# Fitting a nanobody to a LytTR family regulator

A binder at this site must cover water-shy side chains while accommodating the polar and charged groups around them. The target is a LytTR family transcriptional regulator from *Rhodocytophaga rosea*, possibly a single domain of it, and the binder is a nanobody. All structures and outcomes here are computed, and none has been checked by experiment.

Target sequence: MLCLYSEEKETFVLTHDNKTYLIDLSLDKLAEQLPASLFFRANRKFIVAATIVNSMQADTYGKLLVHLKAHPKLPPNLTISRDKAPAFRQWLKR

Starting nanobody: QVQLQESGGGLVQAGGSLRLSCAASGNTLLILAMGWYRQAPGKERELVASISSDGRTDYADSVKGRFTISRDNAKNTVYLQMNSLKPEDTAVYYCAALKLIIIRGSGNPNAVKYYWGQGTQVTVSS

Predicted starting complex, target first:
């Protein structure tokens, strides 16, 4: 499982074999249940596993621009808020 | 549902080695992690080792350097190589799988579930 994302008010799971599955729980509820060691709530729209992160860089406002693995259903990058950036860096280092 | 079949337990002398196997069958869609827990008599069940679907591993401090968890992706099977066994490793070892459950329209608030094997006895004699 690579990530979970919200699109058009629905929640989807993207798997390693590049299939997507619709799930009836919100990302908020899923974030409460998923192991925090394996998944990180990147922003309102995404929960990610470490394996989809290609690279990251800080912007001038302290946010992280995270470049994702190429996939037709994913954006090329995500933004991690300034407040979450230290936790994301520590989570990714494990 | 997921069914977990353990094998490889037994009796071994201290300092010896055993290799446990756990094969997952049935509905193996969206298994997030697999691993091994153990329970000694009079004690609570504790995590020994886990391996995530992305290959990250975690170990109890008491087994680091002695035990190695691995996975065969093609077979949905995890292994626990147990080296330098000690009498305090004596326990029933349970395979566990953590799965994301896809439930449409059920109203079920829980989407993440553990599945357990029947357990295999490991006994380390002094």
């Amino acid at each position: 499982m690579l990530c979970l994302y919200s699109e058009e008010k629905e929640t989807f799971v993207l798997t390693h074999d590049n299939k997507t599955y619709l799930i009836d729980l919100s990302l908020d509820k899923l974030a409460e249940q998923l192991p925090a060691s394996l998944f990180f709530r990147a922003n309102r729209k995404f929960i990610v596993a470490a394996t989809i992160v290609n690279s990251m860089q800080a912007d001038t406002y302290g946010k992280l621009l995270v470049h994702l693995k190429a996939h037709p259903k994913l954006p090329p990058n995500l933004t991690i808020s300034r407040d979450k950036a230290p936790a994301f860096r520590q989570w990714l280092k494990r | 549902q997921v069914q977990l079949q353990e094998s490889g337990g037994g009796l071994v002398q201290a300092g010896g080695s055993l290799r446990l196997s756990c094969a997952a069958s049935g509905n193996t869609l969206l298994i997030l992690a697999m691993g091994w827990y153990r329970q000694a008599p009079g004690k609570e069940r504790e995590l020994v080792a886990s391996i995530s679907s992305d290959g990250r591993t975690d170990y109890a401090d008491s087994v680091k350097g002695r035990f190695t968890i691995s996975r065969d992706n093609a077979k949905n099977t995890v292994y626990l190589q147990m080296n330098s066994l000690k009498p305090e490793d004596t326990a029933v070892y349970y395979c566990a799988a953590l799965k994301l459950i896809i439930i449409r329209g059920s109203g079920n608030p829980n989407a993440v579930k553990y599945y357990w094997g029947q357990g295999t006895q490991v006994t380390v004699s002094s």

Numbering runs sequentially along each chain, without an antibody scheme.

Initially, the binder's CDR1 loop touches target M1, Y21 and F39, while CDR2 meets L38 and T51. CDR3 stretches across target V13, Y21 through L25, Q33 and P35. Each trial alters the baseline, meaning the best design so far.

## Trial 1: L32Y

Binder L32, in CDR1, rests against target M1 and F39. The predicted interaction suffers badly with tyrosine here. The variant has no reliable placement, perhaps because the larger, rigid ring fits poorly in leucine's space.

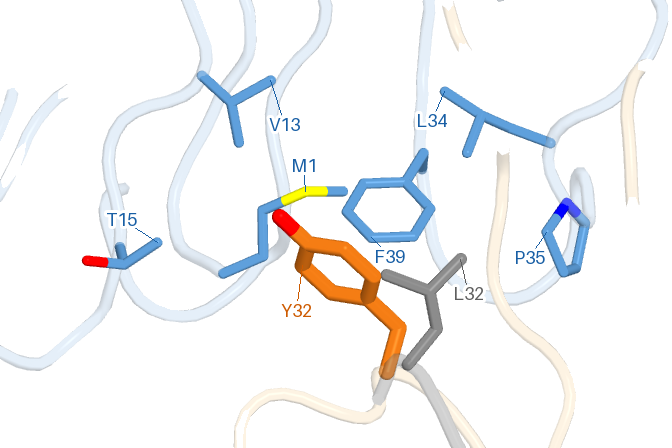
L32Y, laid onto the earlier pose near target M1, V13 and F39, with the old side chain gray, the new one orange and target residues blue. These views use one predicted model apiece and draw its polar contacts as dashes; some don't hold up in repeat predictions, and the text doesn't count them.

## Trial 2: V112L

Binder V112, in CDR3, lies against target Q33 and hydrogen-bonds to it through the backbone. The leucine variant outperforms the baseline in predicted binding and replaces it.

L112 touches target L30, Q33 and L34, suggesting that its extra reach buries more nonpolar surface. CDR3 loses backbone bonds to Q33, while binder S53 and D54 gain bonds to the backbone of target M1 and T51.

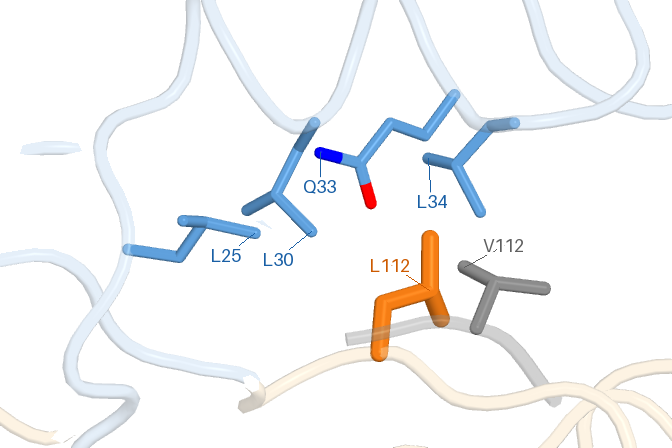
V112L beside target L30, Q33 and L34.

## Trial 3: Y114F

Binder Y114, in CDR3, only grazes target P35. Modelled with phenylalanine, the nanobody behaves as a severely compromised binder and finds no dependable position. The missing hydroxyl might help organize the loop, but so slight a target contact does not explain the loss.

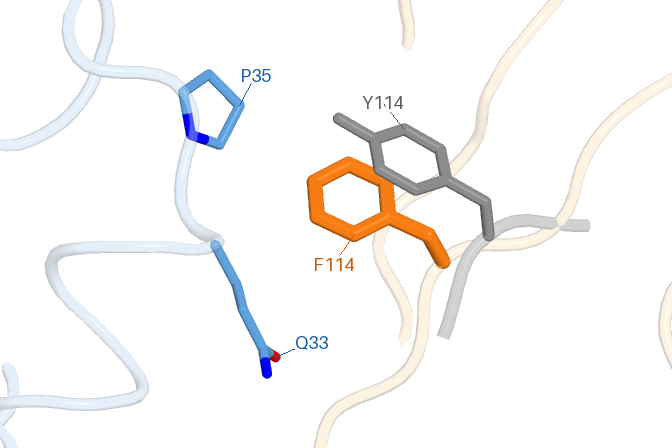
Y114F near target Q33 and P35.

## Trial 4: L32Y

This swap returns with L112 in place, and binder L32 still touches target M1 and F39. Predicted affinity turns out much lower.

Y32 contacts target M1 and V13 instead. Binder L100 loses V13 and I102 loses Y21, despite new CDR3 contacts with target L22 and D24. The ring may be crowding out its neighbors.

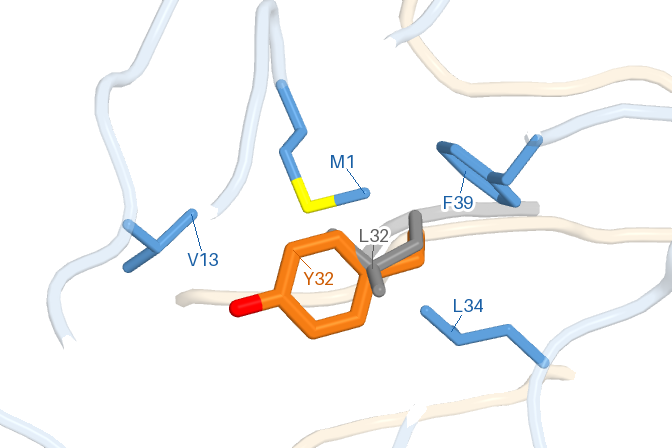
L32Y among target M1, V13, L34 and F39.

## Trial 5: L100T

Binder L100, in CDR3, nestles against target V13 and I23. In the model, threonine looks like a long step backward, leaving no convincing complex. A shorter, partly polar side chain probably covers this hydrophobic patch poorly.

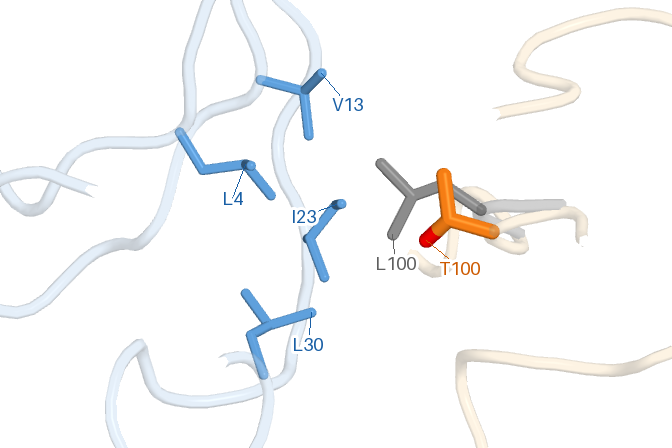
L100T near target L4, V13, I23 and L30.

## Trial 6: A33L, R56Q, L100K and L112D

Binder A33 brushes target L38. Binder R56 bonds to the backbone of target S37 and W91 and leans on L38 and W91, near the like-charged R94. Binder L100 and L112 cover the nonpolar patches described above.

Predicted binding is far weaker than the baseline's, with no trustworthy arrangement. Putting charges at two hydrophobic contacts is a plausible cause, although no swap is isolated.

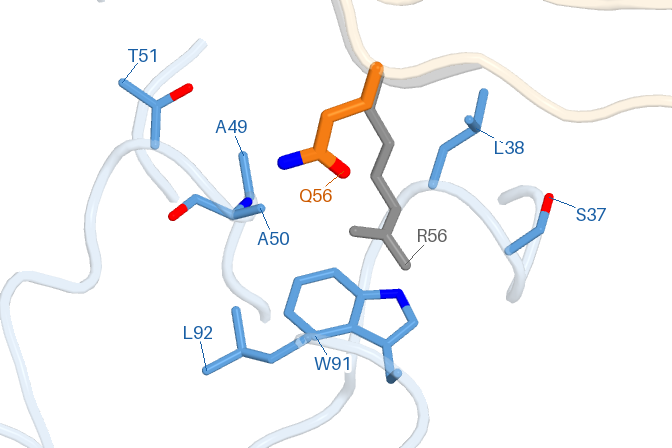
R56Q, laid onto the earlier pose near target S37, L38 and W91.

## Trial 7: Y114W

Tryptophan now replaces binder Y114 at its glancing contact with target P35. The computed interaction suffers.

W114 makes no lasting target contact. CDR3 regains backbone bonds to target Q33, but CDR2 loses those to M1 and T51. Both replacements lack tyrosine's hydroxyl, though its role remains uncertain.

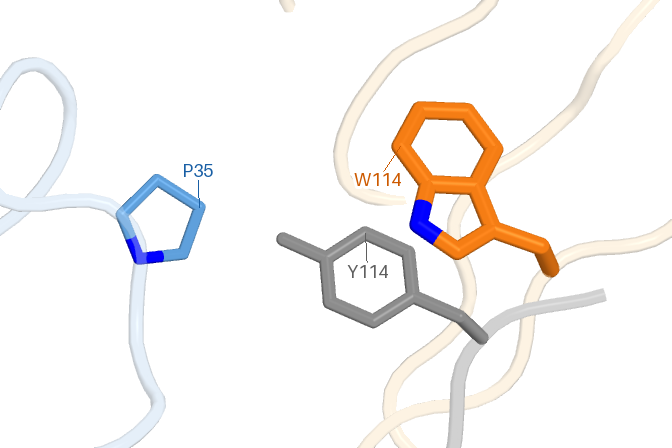
Y114W near target P35.

## Trial 8: L30I, S52G, I103V and G105A

Binder L30 contacts target Y21, binder S52 contacts L38, and binder I103 and G105 skim D24. The combined variant underperforms the baseline in predicted binding.

I30 touches target T15 instead, G52 scarcely reaches L38, and V103 and A105 remain marginal. CDR2 loses hydrogen bonds to target M1 and T51. That loosening may matter, but it cannot be assigned to one swap.

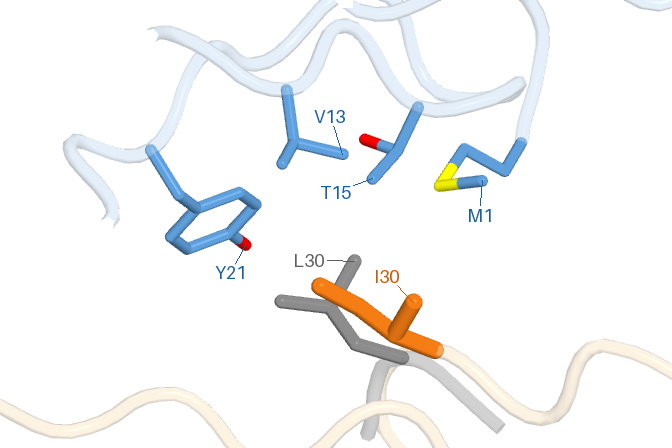
L30I near target V13, T15 and Y21.

## Trial 9: P109E

Binder P109, in CDR3, has no persistent target contact. The glutamate variant is predicted to behave much like the baseline and is not kept.

E109 touches target L25 and makes a backbone bond to Q33, while CDR2 loses bonds to M1 and T51. The gains and losses may cancel.

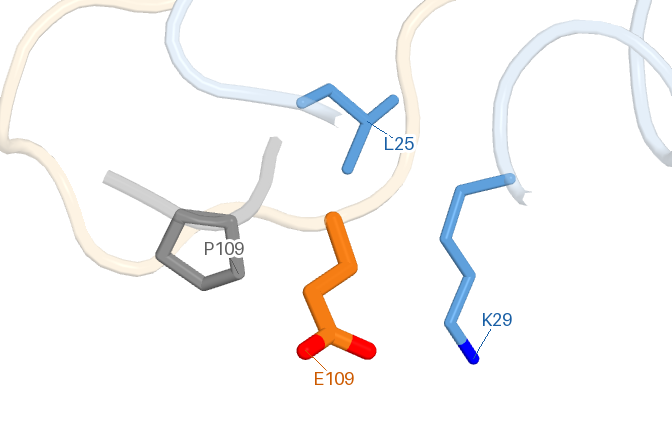
P109E near target L25 and K29.

## Trial 10: I102L

Binder I102, in CDR3, sits against the ring of target Y21. With leucine, predicted affinity turns out higher, and the swap joins the baseline.

L102 keeps the same partner, so the contacts alone do not explain the gain. Moving the branch point away from the backbone may allow a more comfortable fit.

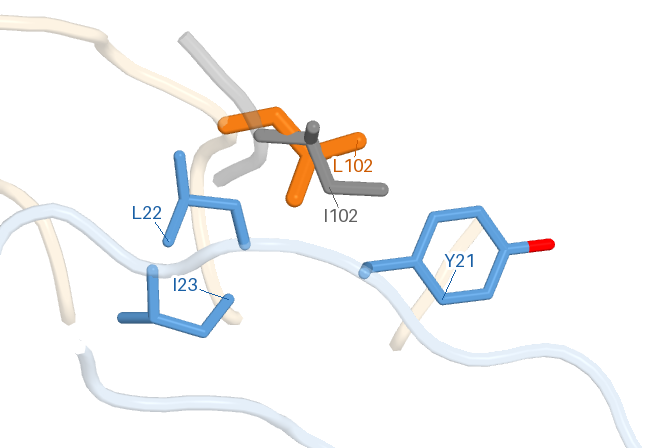
I102L beside target Y21, L22 and I23.

## Trial 11: L29I, L32H, L100V and N108Y

Binder L29 touches target Y21, L32 touches M1, and L100 touches V13 and I23. Binder N108 has no steady partner. Together, the swaps look like a major setback for predicted binding.

The nanobody docks differently. H32 meets target T15 and V100 meets Y21, while I29 and Y108 make no stable contact. Replacing three contacting leucines together probably disrupts the fit.

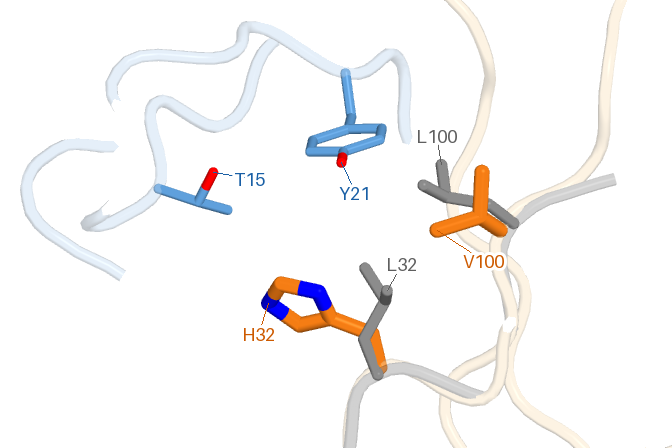
L100V and L32H near target T15 and Y21, with the old binder laid onto the new pose.

## Trial 12: S53F, G105Y, N110H and L112V

Binder S53, in CDR2, hydrogen-bonds to the backbone of target M1. In CDR3, G105 skims target D24, N110 has no regular partner, and L112 touches Q33 and L34. Predicted binding is stronger than the baseline's, and all four swaps carry forward.

The pose shifts, and F53 settles against target L2, L38, F39 and A49. Y105 makes a backbone bond to target D24, as does binder I103, while H110 brushes Q33. The restored V112 touches Q33 and L34 and regains its backbone bond. Burying the phenyl ring is an attractive explanation, but the credit belongs to the set.

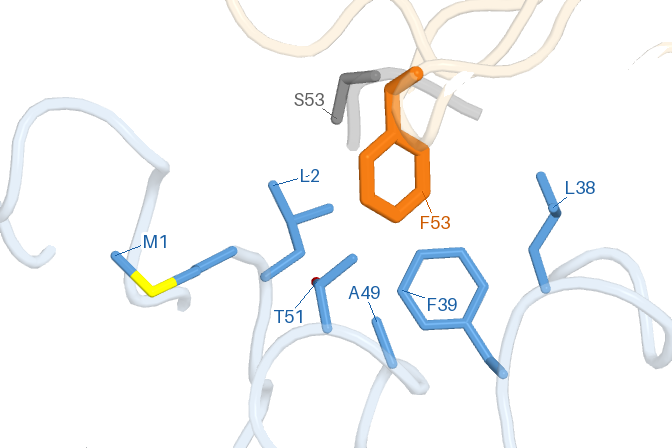
S53F among target L2, L38, F39 and A49.

## Trial 13: L30I

Binder L30, in CDR1, now spans target V13 and T15. The predicted interaction suffers with isoleucine. I30 retains only T15, suggesting that branching close to the backbone suits this surface less well.

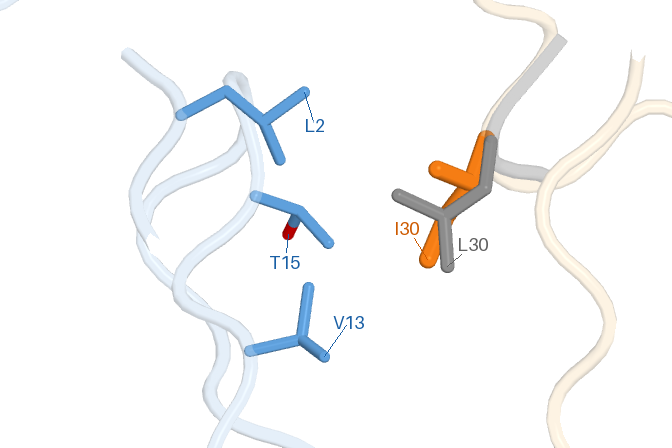
L30I near target L2, V13 and T15.

## Trial 14: L100S

Binder L100 lies against target V13. The serine variant falls far below the baseline in predicted binding and has no well-defined placement. As with threonine, a small polar group probably leaves the nonpolar patch underfilled.

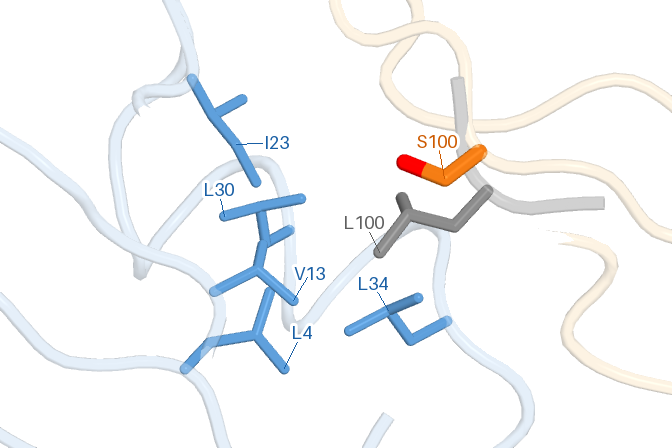
L100S near target L4, V13, I23 and L34.

## Trial 15: R56I

Binder R56, in CDR2, bonds to the backbone of target S37 but sits near positively charged R94. The isoleucine variant behaves about like the baseline in the model and is not kept.

I56 just reaches target R94, which forms a salt bridge with binder D54. Better charge pairing may offset the lost hydrogen bond.

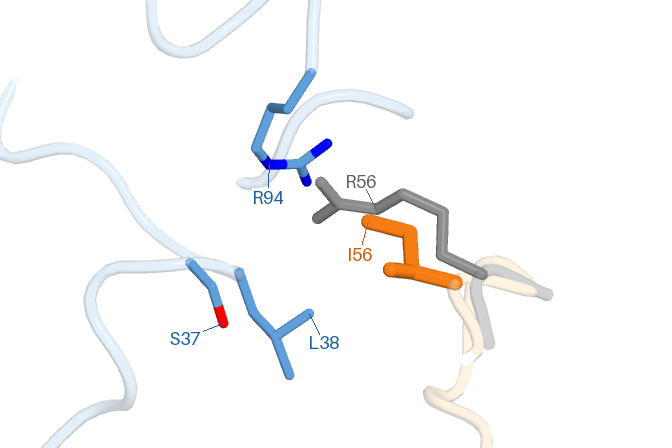
R56I near target S37, L38 and R94.

## Trial 16: V112G

Binder V112 touches target Q33 and L34 and makes a backbone bond to Q33. With glycine, predicted affinity turns out far lower, and no reliable complex emerges. Removing the side chain probably sacrifices both packing and loop stiffness.

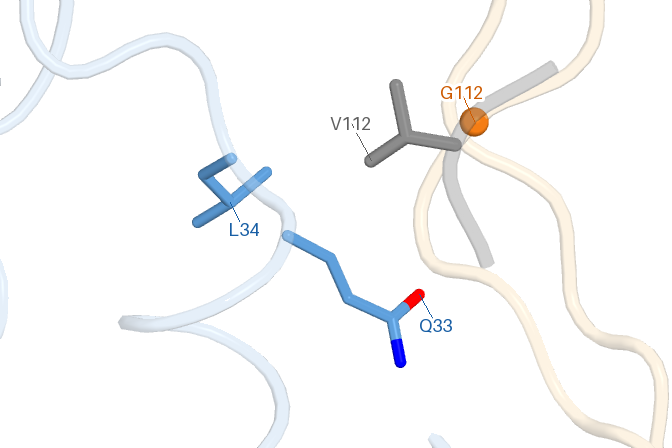
V112G beside target Q33 and L34.

## The resulting design

The overall best comes from trial 12 and is predicted to bind far better than the start, with a confidently modelled interface. It carries S53F, I102L, G105Y and N110H, and position 112 is back to valine.

Final nanobody: QVQLQESGGGLVQAGGSLRLSCAASGNTLLILAMGWYRQAPGKERELVASISFDGRTDYADSVKGRFTISRDNAKNTVYLQMNSLKPEDTAVYYCAALKLILIRYSGNPHAVKYYWGQGTQVTVSS

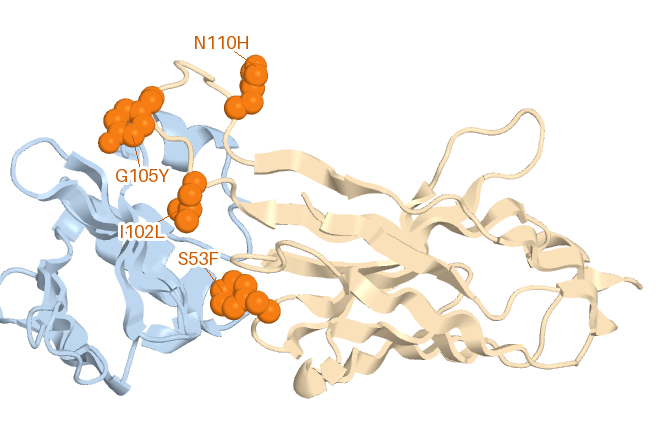
The final complex, with the target pale blue, the binder pale orange and side chains that differ from the start as orange spheres.

## What this target wants

The predictions favor leucines at binder positions 30, 100 and 102, covering target V13, T15 and Y21, and at 32, beside P35 and F39. Position 112 needs a nonpolar side chain, valine or leucine, against target Q33 and L34. Phenylalanine at 53 appears to suit the target's L2, L38, F39 and A49 patch, although it was never tested alone. Along the polar rim, CDR3 makes backbone bonds to target D24 and Q33, and binder R104 forms a salt bridge with D24.

Binder positions 56 and 109 tolerate the single swaps tried. The models argue against tyrosine at 32, isoleucine at 30, small polar residues at 100, glycine at 112, and replacing Y114 with another aromatic residue.